The surface this nanobody covers on Corallococcus elongation factor Tu is a patch of strands and adjoining loops, where leucine, valine and phenylalanine side chains lie among arginines and acidic residues. Both ends of the target chain shown, which may be a single domain of the protein, belong to the patch.

Target sequence: MRERLLIRAVVRLLTPEEGGSHGPMGKEFRPNWNIGSRADDGQMALDGGFVTLDDAGPLVPGQEKEAVIEPLLSEPWLHVAQGMEIPMHAGARVIGSARVLEIVWD

Starting nanobody: QGQLVESGGGLVQPGGSLRLSCADAGDTFTPSISAWYRQAPGKERELVARIALNGSTDYADFVKGRFTISRDNAKSTLYLQMNSLKPEDTAMYYCARRPLKNLSKKYWGQGTRVTVSA

Predicted structure:
């Protein structure tokens, strides 16, 4: 059974003034993340990672909350480390970010 | 943070079934990553099944198709349905949890014994 990567982070949604285009998020959501992956043609590729907020939510624009990110595939995330800030996407649009607090292999 | 209490073990014949339960007596609503482990006499503890925060499940190769991990979040209870039991499944079965808010900490129950014998 392969180890599973778990990431504890502070997750934030952008405000409309910052260019955000997403409304409040519930306790659980499944955004895409820019962790530097590339498609075969060299263009930016995104990686899925499920988010569970520490509290009931919602996460509203401009708000930060602690959460766990569960990457759908752990291998693309091997370079992700404490202190990194990774952009959060809905499709091609940046809607927020996470700052990594802790990496745990389960 | 509660104390984990396993139940449902016992003596069963080969081919039989058991349903193990694990309740968190002190914390009825904290989300966690949860798992079942087992330890046979003279062997190292090994992962049997795991269920993630997002609900996805993983199983050890030796139990694939015979066991099912599940949970009831409203009751804060973890289950292991064990079918088609074999003598080599004889072990102490433990539940373990990593709380959402403290992933580096893993909590263990005291275990429930499963014996599969003709």
């Amino acid at each position: 059974m392969r180890e599973r990567l778990l990431i504890r982070a502070v997750v934030r949604l952008l405000t409309p003034e910052e260019g955000g285009s997403h409304g409040p998020m519930g306790k659980e959501f499944r955004p895409n993340w820019n962790i530097g992956s590339r498609a075969d043609d060299g263009q930016m590729a995104l990686d899925g990672g499920f988010v569970t907020l520490d509290d009931a939510g919602p996460l509203v624009p401009g708000q930060e909350k602690e959460a766990v990110i569960e990457p759908l595939l752990s291998e693309p995330w091997l370079h992700v480390a404490q202190g990194m800030e990774i952009p959060m996407h809905a499709g091609a649009r940046v809607i927020g970010s996470a700052r990594v607090l802790e990496i745990v292999w389960d | 943070q509660g104390q984990l209490v396993e139940s449902g073990g016992g003596l069963v014949q080969p081919g039989g079934s058991l349903r193990l339960s694990c309740a968190d007596a002190g914390d009825t609503f904290t989300p966690s990553i949860s798992a079942w482990y087992r330890q046979a006499p003279g062997k190292e503890r090994e992962l049997v099944a795991r269920i993630a925060l997002n609900g996805s499940t993983d199983y050890a190769d030796f139990v694939k198709g015979r066991f099912t991990i599940s949970r009831d979040n409203a009751k804060s209870t973890l289950y292991l349905q064990m079918n088609s039991l074999k003598p080599e499944d004889t072990a102490m079965y433990y539940c373990a949890r990593r709380p959402l808010k403290n992933l580096s900490k893993k909590y263990w129950g005291q275990g429930t014994r499963v014996t599969v014998s003709a």

Every structure and binding verdict here comes from computation, and none from experiment. Residues are numbered sequentially along each chain, without an antibody scheme. Target residues are identified as such, and all others are the binder's. Each candidate is made from the template, the best design so far, and compared with it.

Problem 1. What happens when Ala52, in CDR2, changes to Arg?

Solution. The candidate is predicted to bind far worse, and the template stays. Ala52 only grazes target Arg4 and Glu70. The new arginine presses against target Arg4, bringing two positive charges together, and neighbouring Leu53 loses its backbone hydrogen bond to target Glu70. Repulsion and a disturbed loop are likely causes.

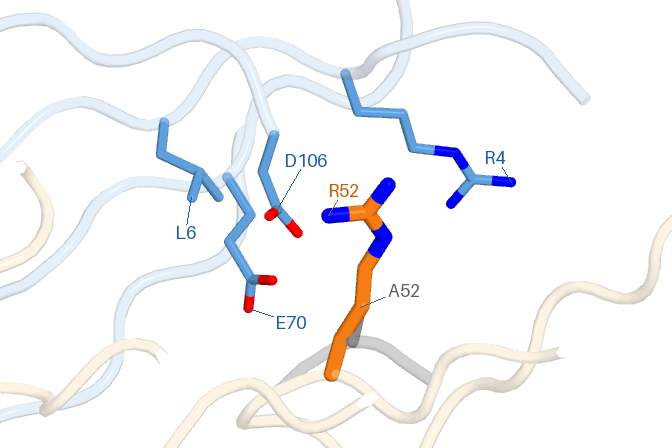
Ala52 to Arg beside target Arg4 and Glu70, with the old side chain gray, the new one orange and target residues blue. In every panel, a dashed line is a polar contact in that particular model; the description keeps to bonds found in a majority of the models.

Problem 2. How does CDR3 take Leu100 to Glu together with Leu103 to Trp?

Solution. The pair is predicted to destabilize the complex greatly and is dropped. In the template, Leu100 rests on target Thr52, Asp54 and Val68, and Leu103 on target Leu6, Val68 and Val104. The candidate cannot be placed reliably on the target. An acid near target Asp54 or an oversized ring could each contribute.

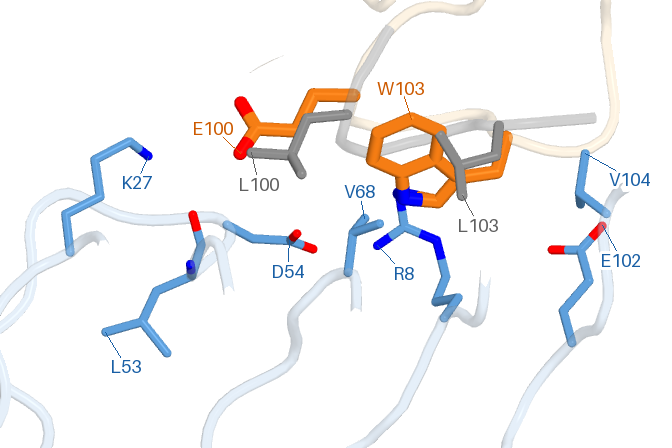
Leu100 to Glu and Leu103 to Trp, with target Arg8, Asp54, Val68 and Val104.

Problem 3. What is the effect of Ile33 to Lys in CDR1?

Solution. This candidate comes out far behind in the prediction and is set aside. Ile33 makes a hydrophobic contact with target Leu6, which lysine may replace poorly. With no trustworthy bound arrangement for the candidate, the cause remains uncertain.

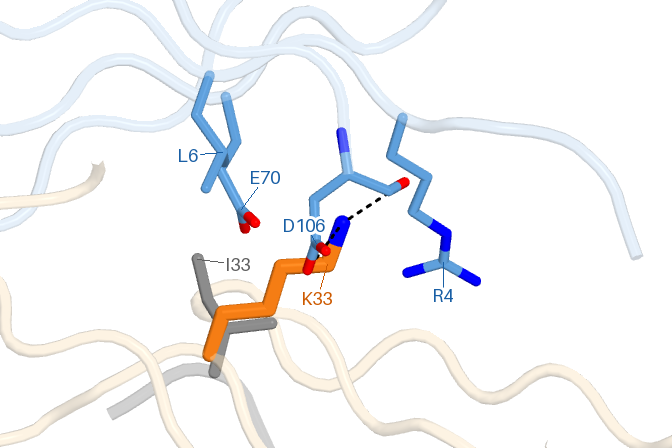
Ile33 to Lys, with target Arg4, Leu6, Glu70 and Asp106.

Problem 4. How does Asn54 to Ser, in CDR2, compare?

Solution. The change is predicted to strengthen binding, and Ser54 enters the template. Both residues lie against target Phe50 and hydrogen bond through their backbone to target Glu70. The smaller polar side chain may fit more easily, but these unchanged contacts do not explain the gain.

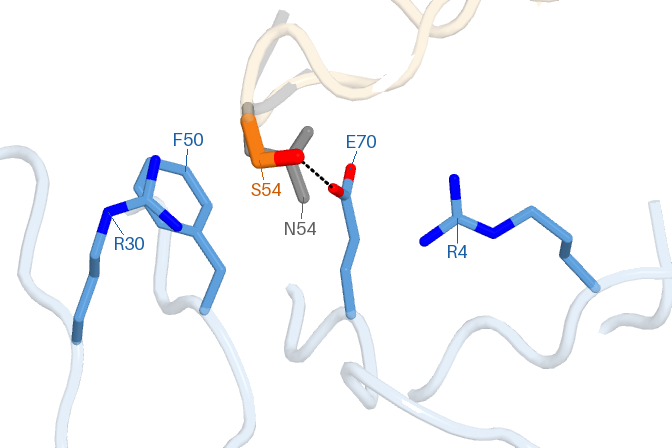
Asn54 to Ser, with target Arg30, Phe50 and Glu70.

Problem 5. What does Pro99 to Val do in CDR3?

Solution. Predicted binding is about the same, so the template keeps proline. Neither residue holds a lasting contact with the target. Elsewhere, Pro31 gains a contact with target Lys27 while Leu100 loses one with target Asp54, shifts that may offset each other.

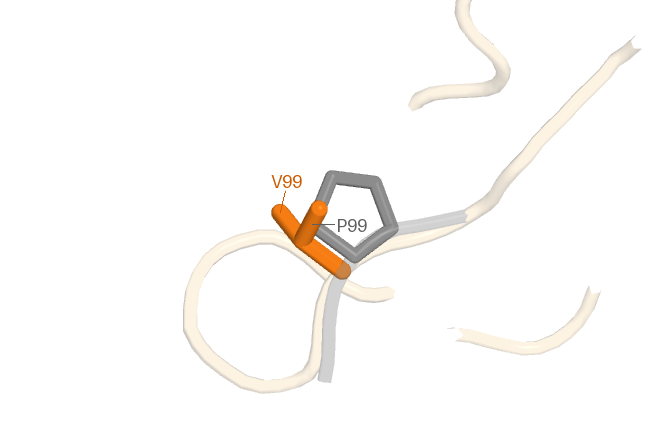
Pro99 to Val, with no target residue near enough to be drawn.

Problem 6. What follows from Arg98 to Ile plus Ser104 to Tyr, both in CDR3?

Solution. Together they are predicted to weaken binding sharply, and neither is kept. Arg98 forms a salt bridge with target Asp106, while Ser104 just brushes target Glu102 and Val104. The candidate has no dependable placement. Isoleucine cannot make the salt bridge, which is a plausible cost, but the bulky tyrosine could also interfere.

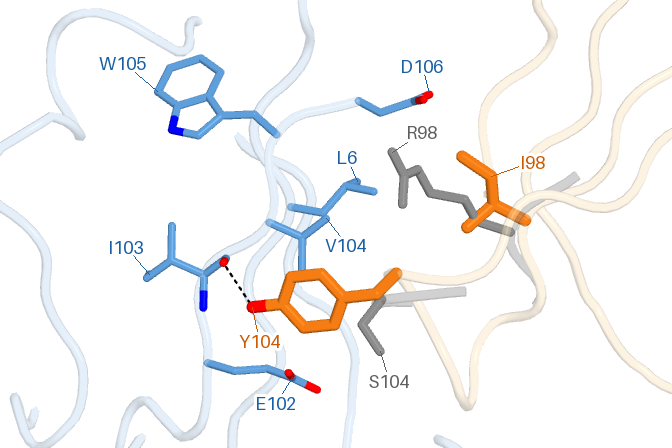
Arg98 to Ile and Ser104 to Tyr, with target Glu102, Val104 and Asp106.

Problem 7. How do Ser34 to Met in CDR1 and Lys101 to Arg in CDR3 fare together?

Solution. The candidate is predicted to bind much worse, leaving the template as it is. Position 34 has no steady target contact before or after. Arg101 keeps lysine's contact with target Asp54 and adds a hydrogen bond to its backbone. Meanwhile Ala52 settles against target Arg4, Arg50 leaves target Met1, and Leu100 leaves target Asp54. This candidate alone cannot show which change is responsible.

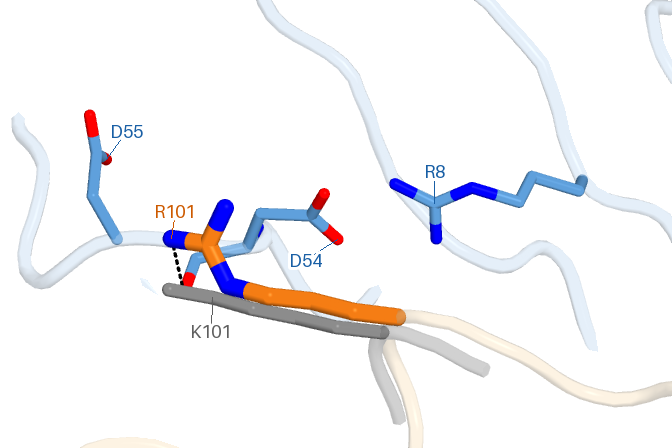
Lys101 to Arg, with target Arg8, Asp54 and Asp55.

Problem 8. What does Lys101 to Arg do alone?

Solution. It comes out about level in the prediction, and Lys101 remains. Arginine again adds a hydrogen bond to the backbone of target Asp54, without evident benefit. That points to Ser34 to Met as the source of the previous loss, perhaps because the larger side chain disturbs the nanobody's own packing.

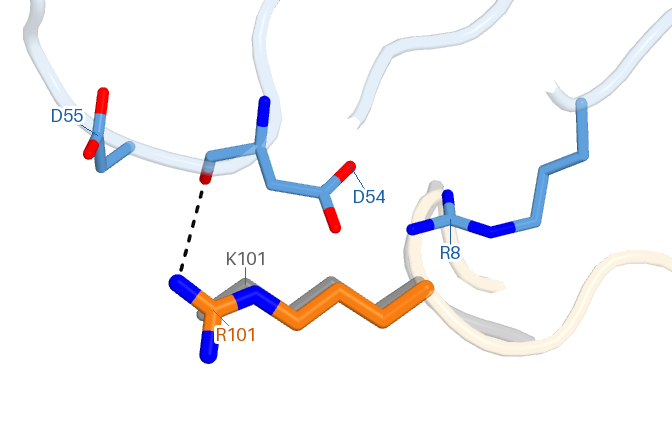
Lys101 to Arg as a single change, with target Arg8, Asp54 and Asp55.

Problem 9. What results from Arg50 to Asn in CDR2 combined with Leu100 to Glu?

Solution. The combination is predicted to destabilize the complex severely and is discarded. Arg50 lies against target Met1 and Arg4 and hydrogen bonds to the backbones of target Arg2 and Asp106, a reach that asparagine probably lacks. Glutamate replaces a leucine that touches target Thr52, Asp54 and Val68. Both candidates carrying Glu100 lack a reliable bound structure, which casts suspicion on it without isolating it.

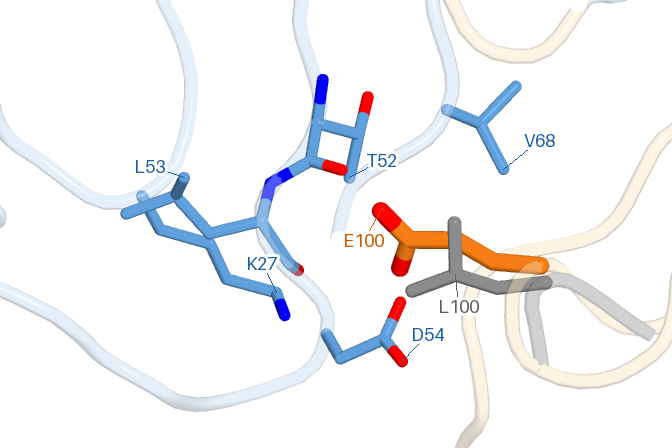
Leu100 to Glu, laid onto the template's pose, with target Thr52, Asp54 and Val68.

Problem 10. How does the complex respond to Ala52 to Met?

Solution. This change is predicted to stabilize the complex, and Met52 joins the template. Where alanine hardly reaches target Glu70, methionine fits against target Arg4, Leu6 and Glu70, although Leu53 gives up its own packing on that glutamate. A flexible, uncharged side chain seems to fill the space without the repulsion that arginine brings.

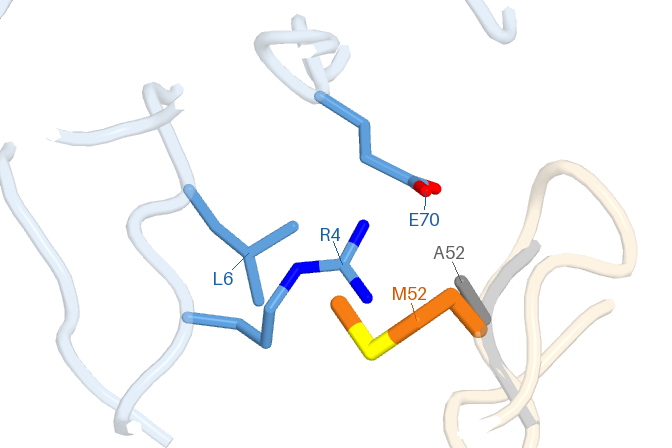
Ala52 to Met, with target Arg4, Leu6 and Glu70.

Problem 11. What happens with Arg50 to Lys?

Solution. Lysine is predicted to weaken binding, so Arg50 stays. It preserves the hydrogen bonds to the backbones of target Arg2 and Asp106, and the salt bridge with the latter, but rests on target Met1 instead of target Arg4. Ile33 gains contact with target Asp106, and Leu103 loses target Val104. Charge alone appears insufficient, and arginine's broad, flat end may fit better.

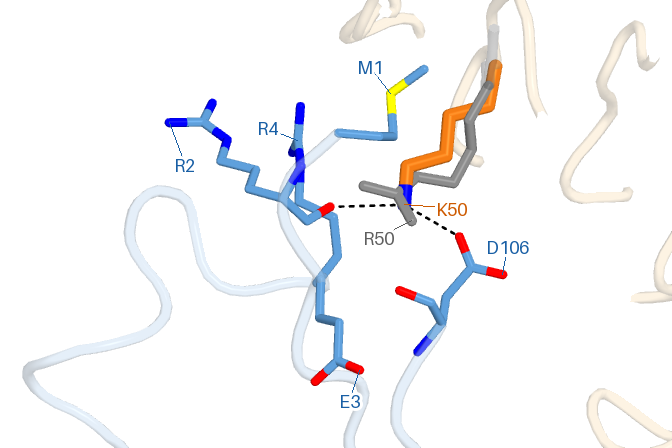
Arg50 to Lys, with target Met1, Arg2, Arg4 and Asp106.

Problem 12. How does Leu103 to Trp fare by itself?

Solution. The candidate comes out behind in the prediction and is not adopted. Tryptophan retains leucine's contacts with target Leu6, Val68 and Val104 and also reaches target Arg8. Ile33 picks up target Asp106, while Lys101 loses target Asp54. The ring touches more of the target, but accommodating it may displace CDR3.

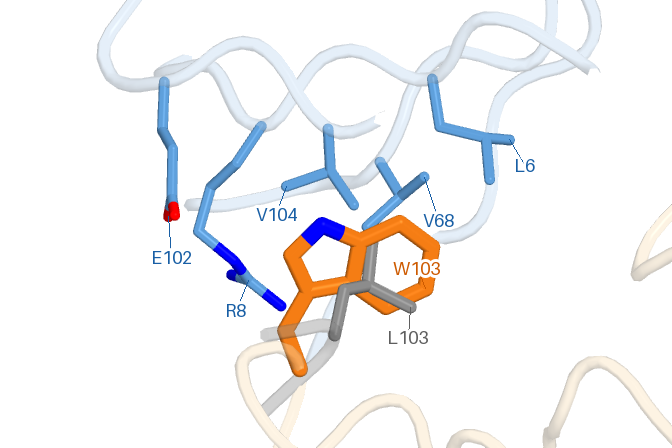
Leu103 to Trp, with target Leu6, Arg8, Val68 and Val104.

Problem 13. What comes of Ile33 to Val together with Leu100 to Val?

Solution. The candidate is predicted to bind better and becomes the template. Val33 still touches target Leu6. Val100 keeps the backbone hydrogen bond to target Arg8 and the packing on target Thr52 and Val68, but no longer meets target Asp54. New contacts join Pro31 to target Thr52, Leu53 to target Phe50, and Arg98 to target Val104. Smaller side chains may let the loops sit closer, though neither change can be credited separately.

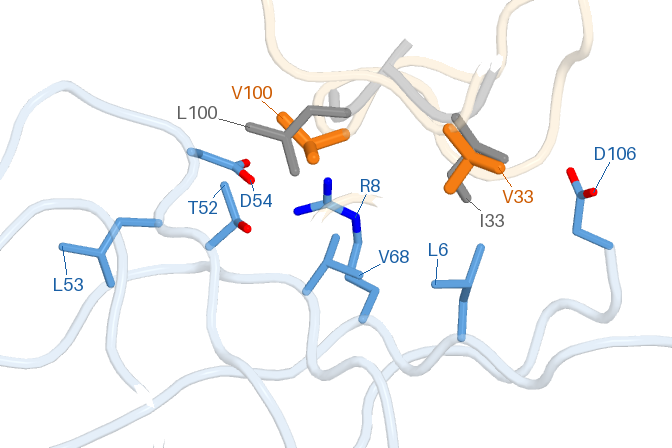
Ile33 to Val and Leu100 to Val, with target Leu6, Arg8, Thr52 and Val68.

Problem 14. What is the effect of Val33 to Arg?

Solution. Predicted binding is essentially unchanged, and Val33 is retained. Arginine keeps the contact with target Leu6, hydrogen bonds to the backbones of target Arg4, Leu5 and Asp106, and forms a salt bridge with target Glu70. Lys106 also gains a salt bridge with target Asp106. However, Arg50 loses its own bridge to that residue and sits near the like charge of target Arg4, Met52 loses target Leu6, and Ser56 loses its hydrogen bond to target Arg4. Gains and losses appear to cancel. Positive charge alone therefore cannot explain the earlier result with lysine.

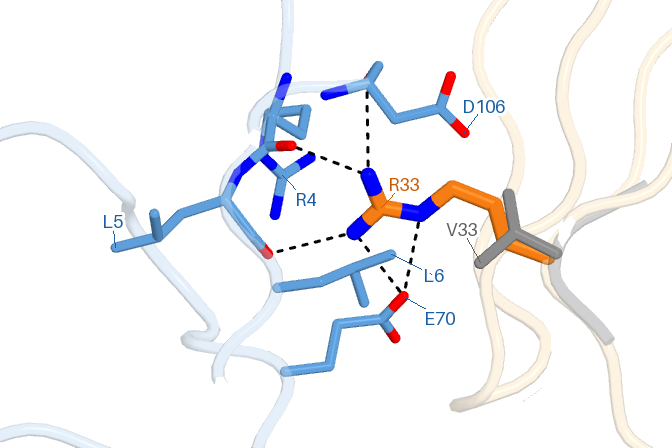
Val33 to Arg, with target Arg4, Leu5, Leu6, Glu70 and Asp106.

Problem 15. How does Met52 to Ala fare in the present template?

Solution. The reversal is predicted to destabilize the complex, so methionine stays. Alanine touches target Arg4 but gives up target Leu6 and Glu70. New contacts of Val33 with target Asp106 and of Arg50 with target Met1 apparently fail to compensate, supporting the idea that this space is better filled.

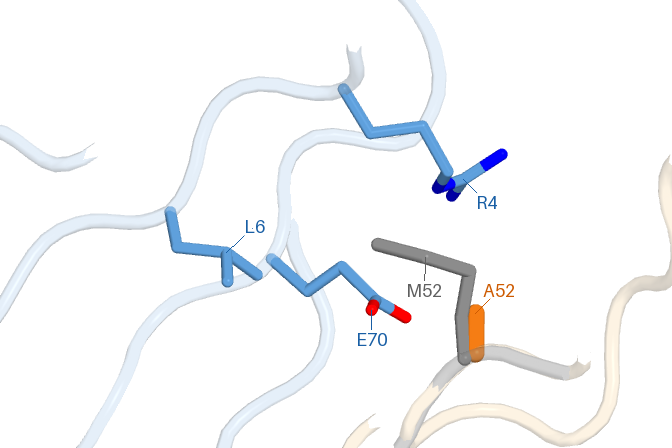
Met52 to Ala, with target Arg4, Leu6 and Glu70.

Problem 16. What do Ser54 to Ile and Val100 to Tyr do in combination?

Solution. They come out far behind in the prediction, and both are dropped. In this template, Ser54 hydrogen bonds to target Glu70 through both side chain and backbone, and to target Arg30 through its backbone. Isoleucine lies against target Phe50 and Glu70 but keeps only the backbone bond to the glutamate. Tyrosine retains valine's contacts and adds hydrogen bonds to target Lys27 and the backbone of target Asp54. Yet Pro31 loses target Lys27 and Thr52, and Leu53 loses target Phe50. Added bulk at either position may hold the loops away.

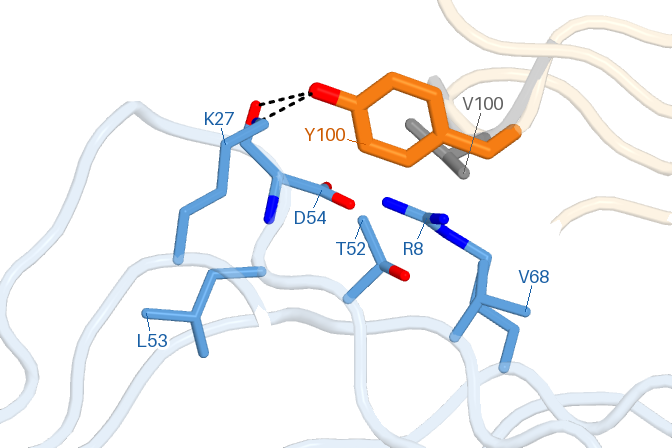
Val100 to Tyr, with target Arg8, Lys27, Thr52, Asp54 and Val68.

Problem 17. What does Arg50 to Asn do alone?

Solution. It is predicted to weaken binding greatly, and the template stands. Asparagine only skims target Met1 and Asp106. Gone are arginine's hydrogen bonds to the backbones of target Arg2 and Asp106, its salt bridge and its packing on target Arg4. Arg98 also loses target Val104, and Leu103 loses target Arg8. Compared with the milder loss for lysine, this suggests that reach and charge both matter.

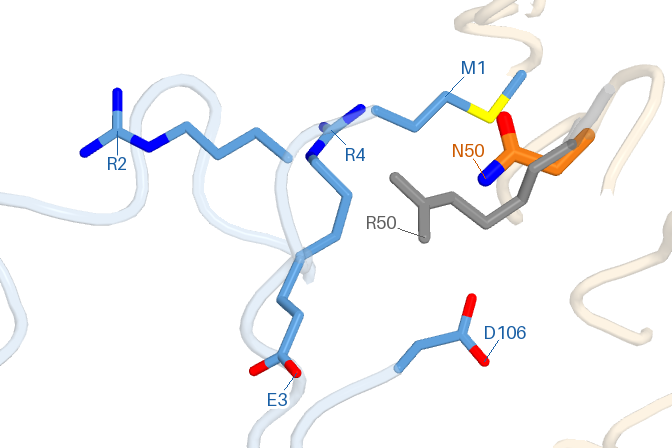
Arg50 to Asn, with target Met1, Arg2, Arg4 and Asp106.

Problem 18. How does Ser54 to Val compare?

Solution. The candidate is predicted to bind worse, so serine remains. Valine touches target Phe50 and Glu70 but makes none of serine's hydrogen bonds to target Arg30 and Glu70. Met52 also loses target Leu6, and Arg50 lies near the positive charge of target Arg4. A branched, nonpolar side chain seems poorly suited to this polar spot.

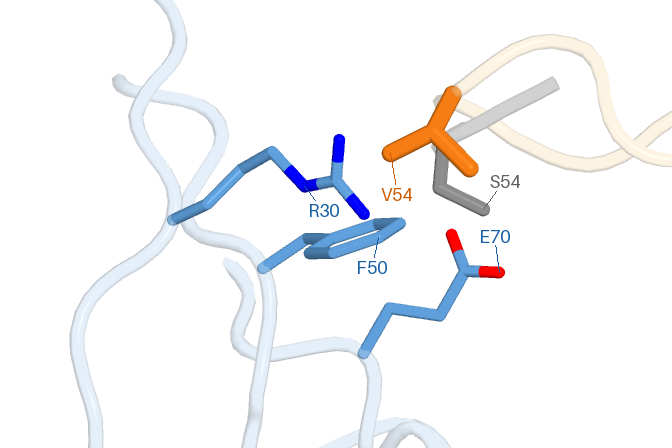
Ser54 to Val, with target Arg30, Phe50 and Glu70.

Problem 19. What follows from Met52 to His plus Asp58 to Trp, both in CDR2?

Solution. The pair is predicted to destabilize the complex greatly and is not kept. Histidine hydrogen bonds to target Arg4 and still touches target Glu70, but loses target Leu6. Tryptophan rests on target Arg2, giving up aspartate's contact with target Met1 and its salt bridge with target Arg4. Ser56 and Arg50 also lose their hold on that arginine, and Arg50 loses its bridge to target Asp106. The network around target Arg4 seems to unravel, though each change's share is unknown.

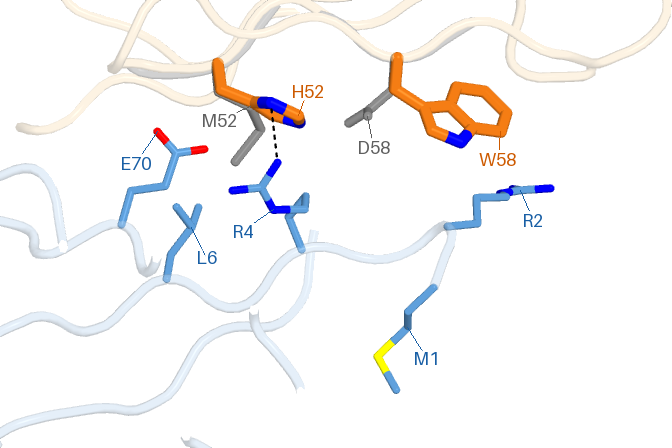
Met52 to His and Asp58 to Trp, with target Met1, Arg2, Arg4, Leu6 and Glu70.

The best design overall is the candidate from Problem 13, which carries Ile33 to Val, Ala52 to Met, Asn54 to Ser and Leu100 to Val. It is predicted to bind far better than the starting nanobody, and its interface is modelled with confidence.

Final sequence: QGQLVESGGGLVQPGGSLRLSCADAGDTFTPSVSAWYRQAPGKERELVARIMLSGSTDYADFVKGRFTISRDNAKSTLYLQMNSLKPEDTAMYYCARRPVKNLSKKYWGQGTRVTVSA

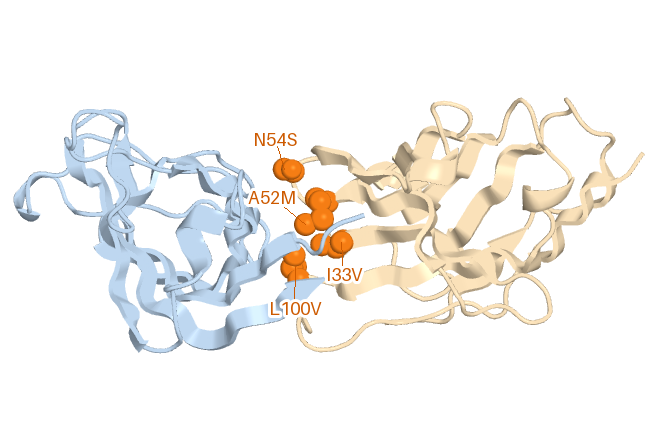
The whole final complex, with the target pale blue, the binder pale orange and the side chains that differ from the start as orange spheres.

The predictions favor a binder that complements the charges at the target's chain ends. Position 50 prefers arginine, which links target Arg2, Arg4 and Asp106. Asp58 and Ser56 hold target Arg4, and Arg98 pairs with target Asp106, although none of these three is tested alone. Nearby, position 52 does best with flexible, uncharged methionine, and position 54 with a small serine that can hydrogen bond to target Glu70.

Over target Leu6, Thr52, Val68 and Val104, the predictions favor modest aliphatic side chains: valine at 33 and 100, and leucine at 103. Arginine is tolerated at 33 and 101 without gain. They disfavor lysine at 33, a shorter side chain at 50, arginine at 52, nonpolar branching at 54, tryptophan at 103 and, less certainly, methionine at 34 and glutamate at 100. On this surface, added contacts often bring no predicted benefit when neighbouring residues lose theirs.